The target is a bacterial RelE/ParE family toxin of a type II toxin-antitoxin system.

Target sequence: MPPELRRILRRKFIMIDRAASLADLRIPPANHLERLKGQWDGFYSIRVNAQWRVVFRWTGKGAVDVDFIDYHK

Starting nanobody, numbered sequentially along the chain: QVQLVESGGGLVQPGGSLRLSCAASGFFFEAFTMNWVRQPPGKGLEWVSGISPGGDSTTYADSVEGRFTIIRDNDKKMVYLQMTSLKTEDTAVYYCAKDNYVRLSVSGNLSGLTSEGQGTQVTVSS

Co-folded model of the target and the binder:
Amino acid sequence: MPPELRRILRRKFIMIDRAASLADLRIPPANHLERLKGQWDGFYSIRVNAQWRVVFRWTGKGAVDVDFIDYHK
Amino acid sequence: QVQLVESGGGLVQPGGSLRLSCAASGFFFEAFTMNWVRQPPGKGLEWVSGISPGGDSTTYADSVEGRFTIIRDNDKKMVYLQMTSLKTEDTAVYYCAKDNYVRLSVSGNLSGLTSEGQGTQVTVSS
Repeated sequence: MPPELRRILRRKFIMIDRAASLADLRIPPANHLERLKGQWDGFYSIRVNAQWRVVFRWTGKGAVDVDFIDYHK
Repeated sequence: QVQLVESGGGLVQPGGSLRLSCAASGFFFEAFTMNWVRQPPGKGLEWVSGISPGGDSTTYADSVEGRFTIIRDNDKKMVYLQMTSLKTEDTAVYYCAKDNYVRLSVSGNLSGLTSEGQGTQVTVSS
């Protein structure tokens, strides 16, 4: 994994850990917090870069079922 | 699917050393704290040690601090427990466990941890 991508992921995981609620992850807007549909129904995503997103379910206490997906748009 | 495979256990005399390994697969390993927990004979599980996702913070139960070292290798998806100065009280089945939640820090308890493996037996006996 490229060092730059690893640094961005660490920042996103810091944001997830510190979030008191799902709505906190709308900040910064660059997260592009999105509820997913289809095969990812029930998951949310936040943007890592143009290619990659972190996806997860939210339990009210934090993120579980975390994955890292290629999300080319 | 989460898989955690422990190895490296064995029979050792008091004062001896042993290194446990945990191979992880089926999840984004780098996102989670990783932990060692153990079950002594006839007792419940107890938390032993944990390591932050980046490997930059480690925490130990009082009973093992100074004797055990937790290490992770995120490229190889491995967790290790280097054990030294082993005591008979360290006899247990040792399990590797991941936090269910994305967290920066080790909680120091069993809450929210998942172990999936069979464990590895450590027996310290004179």

Every structure and binding outcome here comes from computation, and none has been measured.

## Variant 1: A31G+L104N+G112D

Making A31G in the nanobody's CDR1 loop, together with L104N and G112D in CDR3, gives a predicted gain over the start. Ala31 rests against the target's Phe13, whereas Gly31 only grazes it. Asn104 trades leucine's packing against target Ile14 and Asp17 for a backbone hydrogen bond to Asp17. Asp112, like the glycine it replaces, has no consistent partner in this model.

Nearby, the binder's Phe32 now reaches target Phe13, while its Phe28 packs against target Arg10 and its Glu30 forms a salt bridge with that arginine. Removing the methyl group at position 31 may let CDR1 settle closer, but no single mutation can take the credit. This variant becomes the working design.

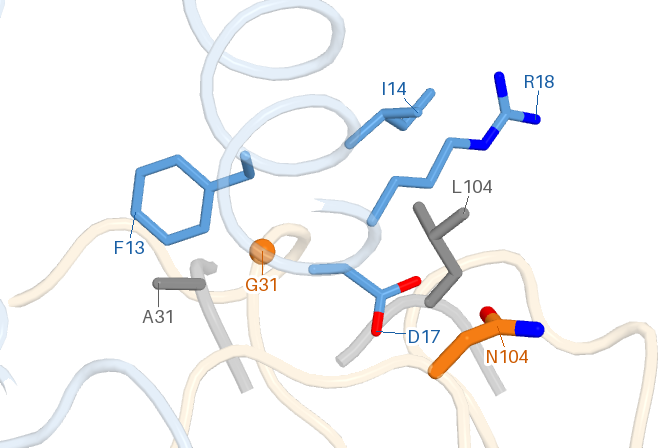
L104N and A31G, with old side chains in gray, new ones in orange, and target Phe13, Ile14, Asp17 and Arg18 in blue. Throughout, dashed lines are the polar contacts of just the one model drawn; some don't hold up in repeat predictions, and the text doesn't count them.

## Variant 2: N104F

N104F is predicted to strengthen binding. Phenylalanine keeps the backbone hydrogen bond to target Asp17 and adds the packing against Ile14 and Asp17 that asparagine lacks. A broad nonpolar ring probably covers this helical surface better than a short polar amide. The binder's Tyr101 also picks up a hydrogen bond to target Thr59, and the mutation is carried forward.

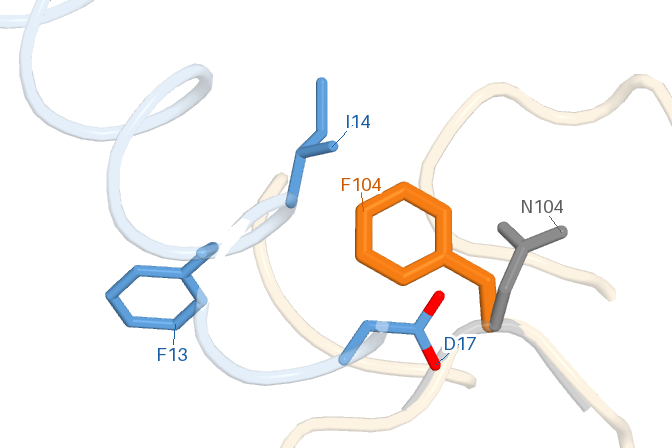
N104F beside target Phe13, Ile14 and Asp17.

## Variant 3: F28W+F32M+D112W

The calculation strongly disfavors F28W+F32M+D112W. In the working design, the binder's Phe28 lies against target Met1, Arg6, Leu9, Arg10 and Phe13, and its Phe32 against target Phe13 and Val66. Its Asp112 by now forms a salt bridge with target Lys61.

The variant cannot be placed reliably on the target, so its contacts are unknown. Tryptophan may be too bulky at 28, methionine lacks the flat ring at 32, and position 112 loses its charge. Any of these could contribute, and none is kept.

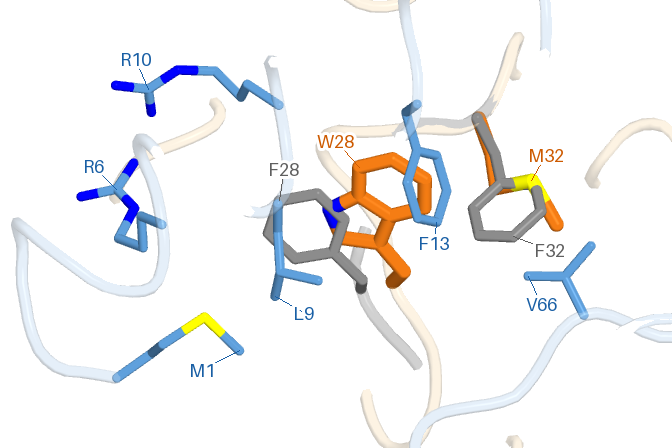
F28W and F32M laid onto the earlier design's pose, with target Met1, Arg6, Leu9, Arg10, Phe13 and Val66.

## Variant 4: T33V+N100R+V106P

Combining T33V in CDR1 with N100R and V106P in CDR3 brings a large predicted loss. Binder positions 33 and 106 make no lasting contact before or after, and Arg100 skims target Ala63, Val64 and Asp65 much as asparagine does. The binder's Val102 gains packing against target Asp17, while its Tyr101 loses the hydrogen bond to target Thr59.

These small shifts do not explain so large a loss. Proline or arginine might alter the shape of CDR3, but the effects cannot be separated. The working design stays as it is.

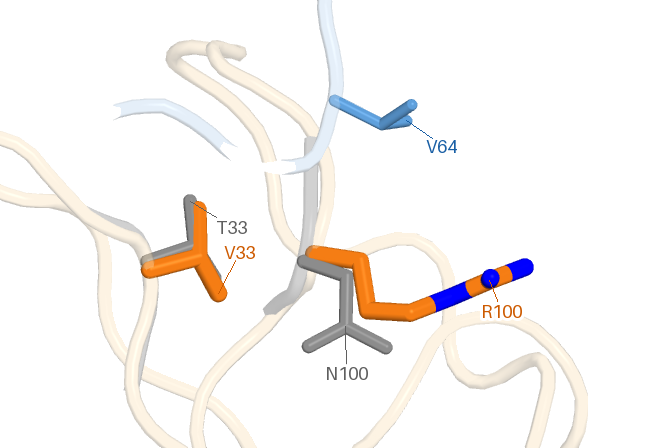
N100R and T33V, shown with target Val64.

## Variant 5: G31I

With G31I alone, the nanobody is expected to be a much weaker binder. Gly31 sits at the edge of target Phe13, and with isoleucine there the model finds no dependable binding arrangement. A branched side chain may crowd this close approach, or the loop may need backbone angles that isoleucine adopts poorly. Glycine stays.

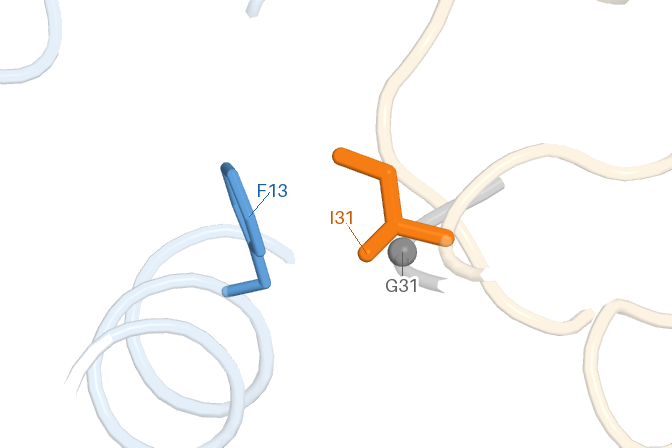
G31I next to target Phe13.

## Variant 6: G31I+N100L+V102R

G31I+N100L+V102R is computed to be highly unfavorable. In the working design, Asn100 is peripheral, but Val102 nestles against target Phe13, Ile16 and Val66, and its backbone hydrogen-bonds to that of target Ala63. Arginine would bring a long, charged side chain into this nonpolar patch, although no trustworthy complex emerges to show it. Since G31I is damaging by itself, the result says little about the other two mutations. All three are dropped.

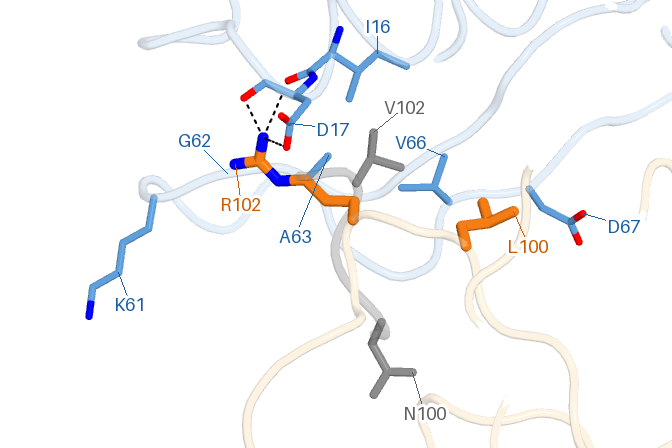
V102R and N100L amid target residues including Ile16, Asp17, Ala63 and Val66.

## Variant 7: Y101W

Y101W, in CDR3, is predicted to weaken binding sharply. Tyrosine hydrogen-bonds to target Thr59 and lies along Lys61, Gly62 and Val64 in the same target loop. Tryptophan touches the same residues but makes no such hydrogen bond. That difference need not account for the whole loss, as the larger ring system may also fit the loop less well. The working design retains Tyr101.

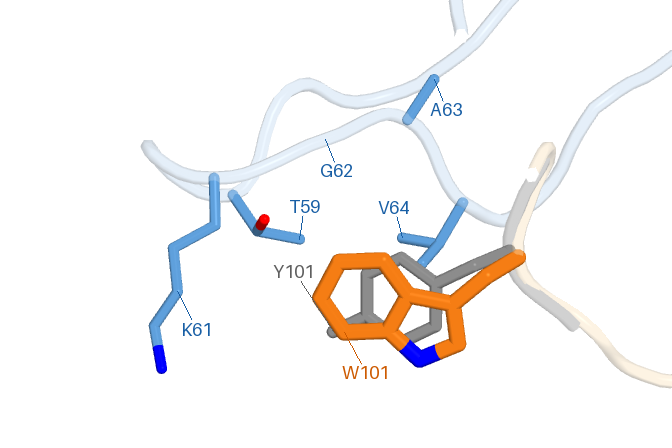
Y101W against target Thr59, Lys61, Gly62, Ala63 and Val64.

## Variant 8: G31N+N100D+F104W

For G31N+N100D+F104W, the result is a large predicted loss. The binder's placement becomes too uncertain to read new contacts. Asn31 adds a side chain close to target Phe13, Asp100 puts a negative charge near target Asp65, and Trp104 enlarges a ring that already fits against target Ile14 and Asp17. Each is a plausible cause, and the set is discarded.

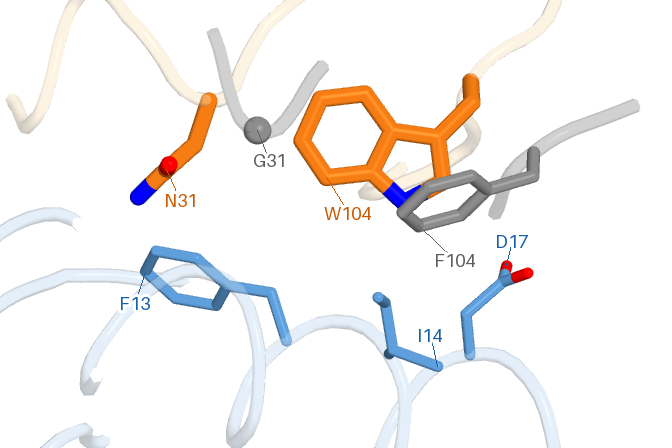
F104W and G31N with target Phe13, Ile14 and Asp17.

## Variant 9: Y101T+F104L+D112T

The CDR3 combination Y101T+F104L+D112T is heavily disfavored by the calculation. It removes the ring that lies along the target loop around Lys61, the ring that covers target Ile14, and the charge that pairs with Lys61. With no credible model of the new complex, the loss cannot be divided among them. The working design is unchanged.

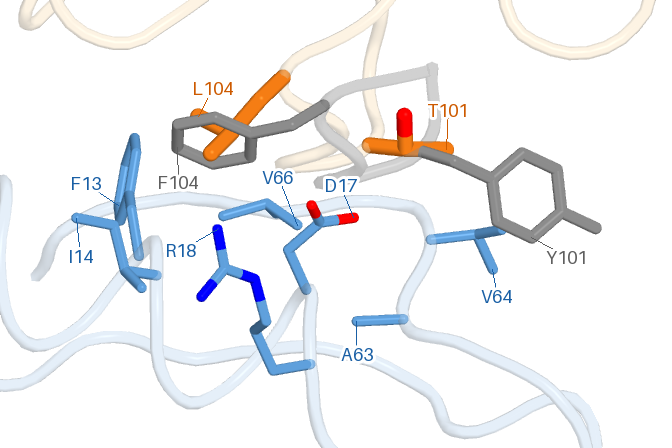
Y101T and F104L among target residues including Phe13, Ile14, Asp17 and Val64.

## Variant 10: E30D

Shortening an acidic CDR1 side chain with E30D is computed to be favorable. Like glutamate, Asp30 forms salt bridges with target Arg6 and Arg10 and packs against Arg10, so its own contacts do not explain the gain. The shorter side chain may hold those pairings with less flexibility.

Elsewhere, the binder's Asn74 gains a backbone hydrogen bond to target Arg6, and its Phe104 reaches target Phe13. Its Val102 loses contact with target Val66, and its Tyr101 gives up both the packing against target Gly62 and the hydrogen bond to Thr59, which suggests that this bond is dispensable. E30D joins the working design.

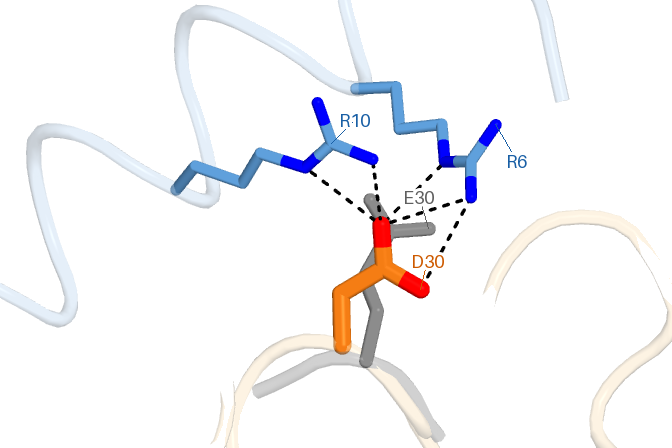
E30D with target Arg6 and Arg10.

## Variant 11: R103Y

R103Y, in CDR3, is expected to make a far weaker binder. Arginine and tyrosine alike only brush target Asp17 and Lys61. The binder's Tyr101 and Val102 regain contact with target Gly62 and Val66 respectively, while its Asp30 stops packing against target Arg10.

The contacts offer no clear reason for the loss. Arginine's charge may complement target Asp17 at a distance, or its side chain may support the binder's loop. Arg103 is retained.

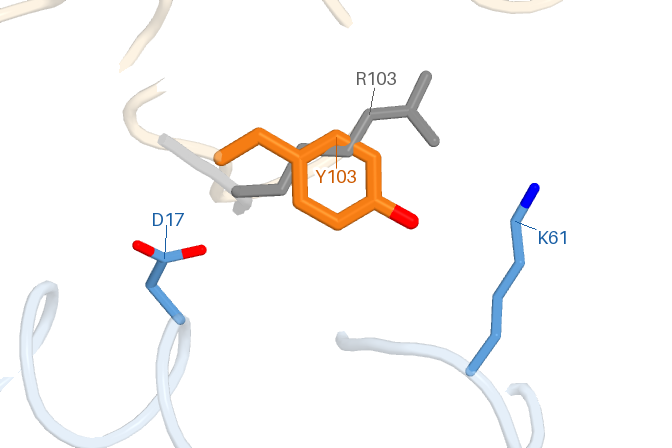
R103Y near target Asp17 and Lys61.

## Variant 12: F32I

F32I produces a predicted loss. Phenylalanine spans target Phe13 and Val66, linking a helix and a loop, whereas isoleucine reaches only Phe13. The salt bridge from binder Asp112 to target Lys61 also disappears. New packing by binder Phe28, Tyr101 and Val102, against target Arg6, Gly62 and Val66 respectively, does not compensate. Position 32 seems to need reach as well as hydrophobicity, and phenylalanine stays.

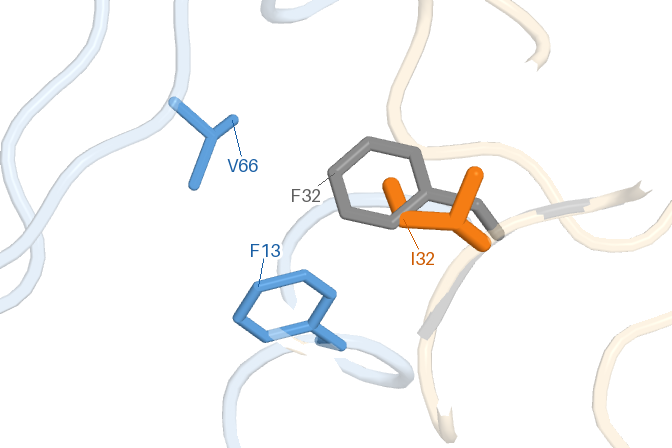
F32I beside target Phe13 and Val66.

## Variant 13: Y101T

On its own, Y101T is predicted to weaken binding greatly. In the working design, tyrosine lies against target Thr59, Lys61 and Val64, while the threonine variant has no well-defined place on the target. Threonine offers a hydroxyl but is probably too short to cover this loop. Taken with Y101W, this suggests that the size and shape of the tyrosine side chain matter. The mutation is set aside.

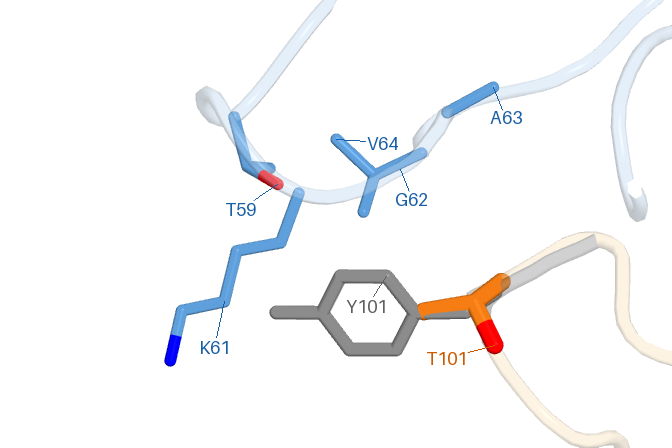
Y101T with target Thr59, Lys61, Gly62, Ala63 and Val64.

## Variant 14: F28Y

Adding a hydroxyl through F28Y is computed to be very unfavorable. The ring still meets target Met1, Leu9, Phe13 and Phe68, but no longer Arg10. The binder's Asp30 also loses its salt bridge and packing with target Arg10, and its Asn74 loses the hydrogen bond to target Arg6. Accommodating a polar group in this largely nonpolar site may shift CDR1 enough to disrupt neighboring contacts. Phe28 remains.

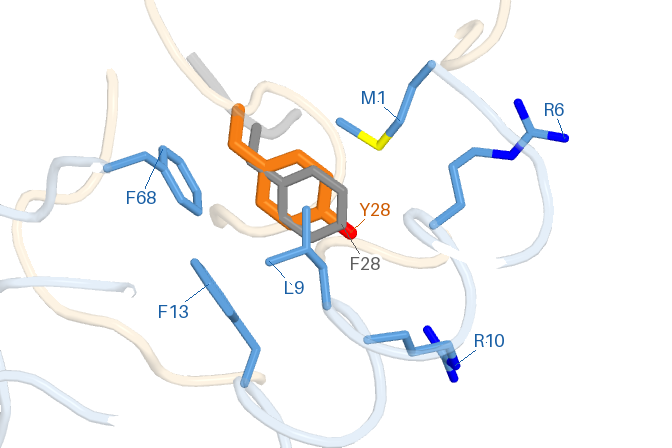
F28Y among target Met1, Arg6, Leu9, Arg10, Phe13 and Phe68.

## Variant 15: N100M

N100M leaves predicted binding essentially unchanged. Methionine packs against target Val64, which asparagine only skims, and the binder's Phe28 adds contact with target Arg6. Extra contact does not always bring a predicted benefit, perhaps here because ordering a flexible side chain has its own cost. The working design keeps Asn100.

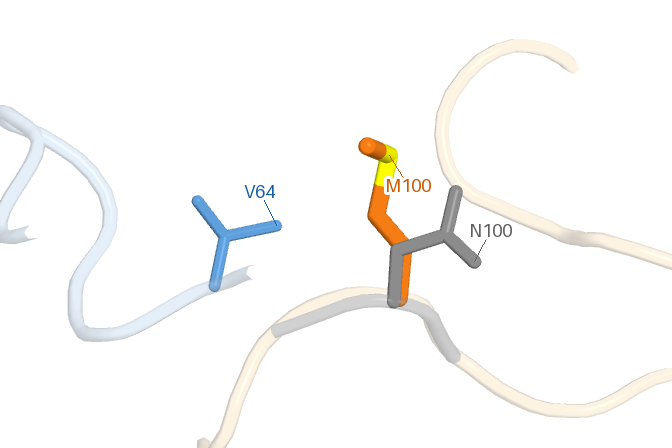
N100M next to target Val64.

## Variant 16: F28H

F28H leads to a large predicted loss. Phenylalanine sits among target Met1, Leu9, Arg10, Phe13 and Phe68, but histidine yields no convincing complex. Its smaller, more polar ring is probably a poor match for these surroundings. As with tyrosine, an aromatic ring alone appears insufficient, and the mutation is not adopted.

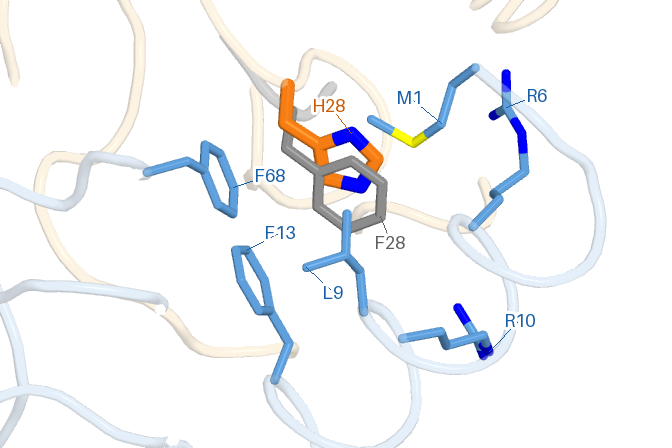
F28H with target Met1, Arg6, Leu9, Arg10, Phe13 and Phe68.

## The final design and what the target favors

The best design overall is variant 10, which differs from the start by E30D+A31G+L104F+G112D. It is expected to be a much stronger binder than the starting nanobody, although its interface is modelled with only moderate confidence.

Final sequence: QVQLVESGGGLVQPGGSLRLSCAASGFFFDGFTMNWVRQPPGKGLEWVSGISPGGDSTTYADSVEGRFTIIRDNDKKMVYLQMTSLKTEDTAVYYCAKDNYVRFSVSGNLSDLTSEGQGTQVTVSS

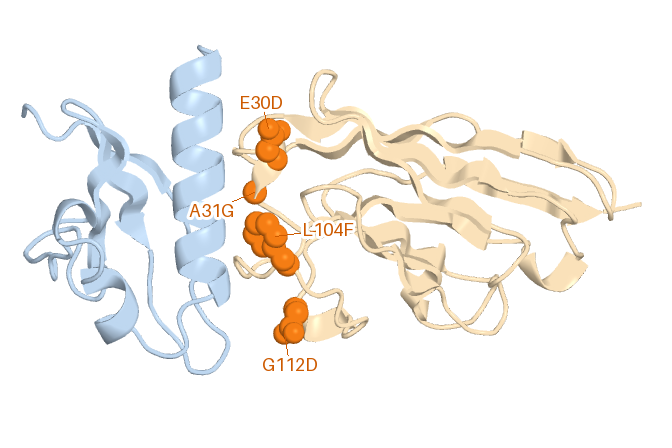
The whole final complex, with the target in pale blue, the binder in pale orange, and side chains that differ from the start as orange spheres.

The predictions favor a binder that surrounds the target's Phe13 with nonpolar side chains, here Phe28, Phe32, Val102 and Phe104. Single mutations support phenylalanine over tyrosine or histidine at 28, over isoleucine at 32, and over asparagine at 104. Beside this core, tyrosine is preferred at binder position 101 to cover the target loop from Thr59 to Val64. Backbone hydrogen bonds tie binder positions 102 and 104 to target Ala63 and Asp17.

Around the rim, the models pair acidic binder residues with basic target residues: Asp30 with Arg6 and Arg10, Asp75 with Arg6, and Asp112 with Lys61. Of these, only position 30 is varied alone, and there aspartate is favored over glutamate.

The calculations also favor keeping the binder's Gly31 and Arg103 despite their light contact, while position 100 tolerates methionine. They argue against bulk at 31, polarity at 28, a shorter reach at 32, and either a larger ring or a small side chain at 101.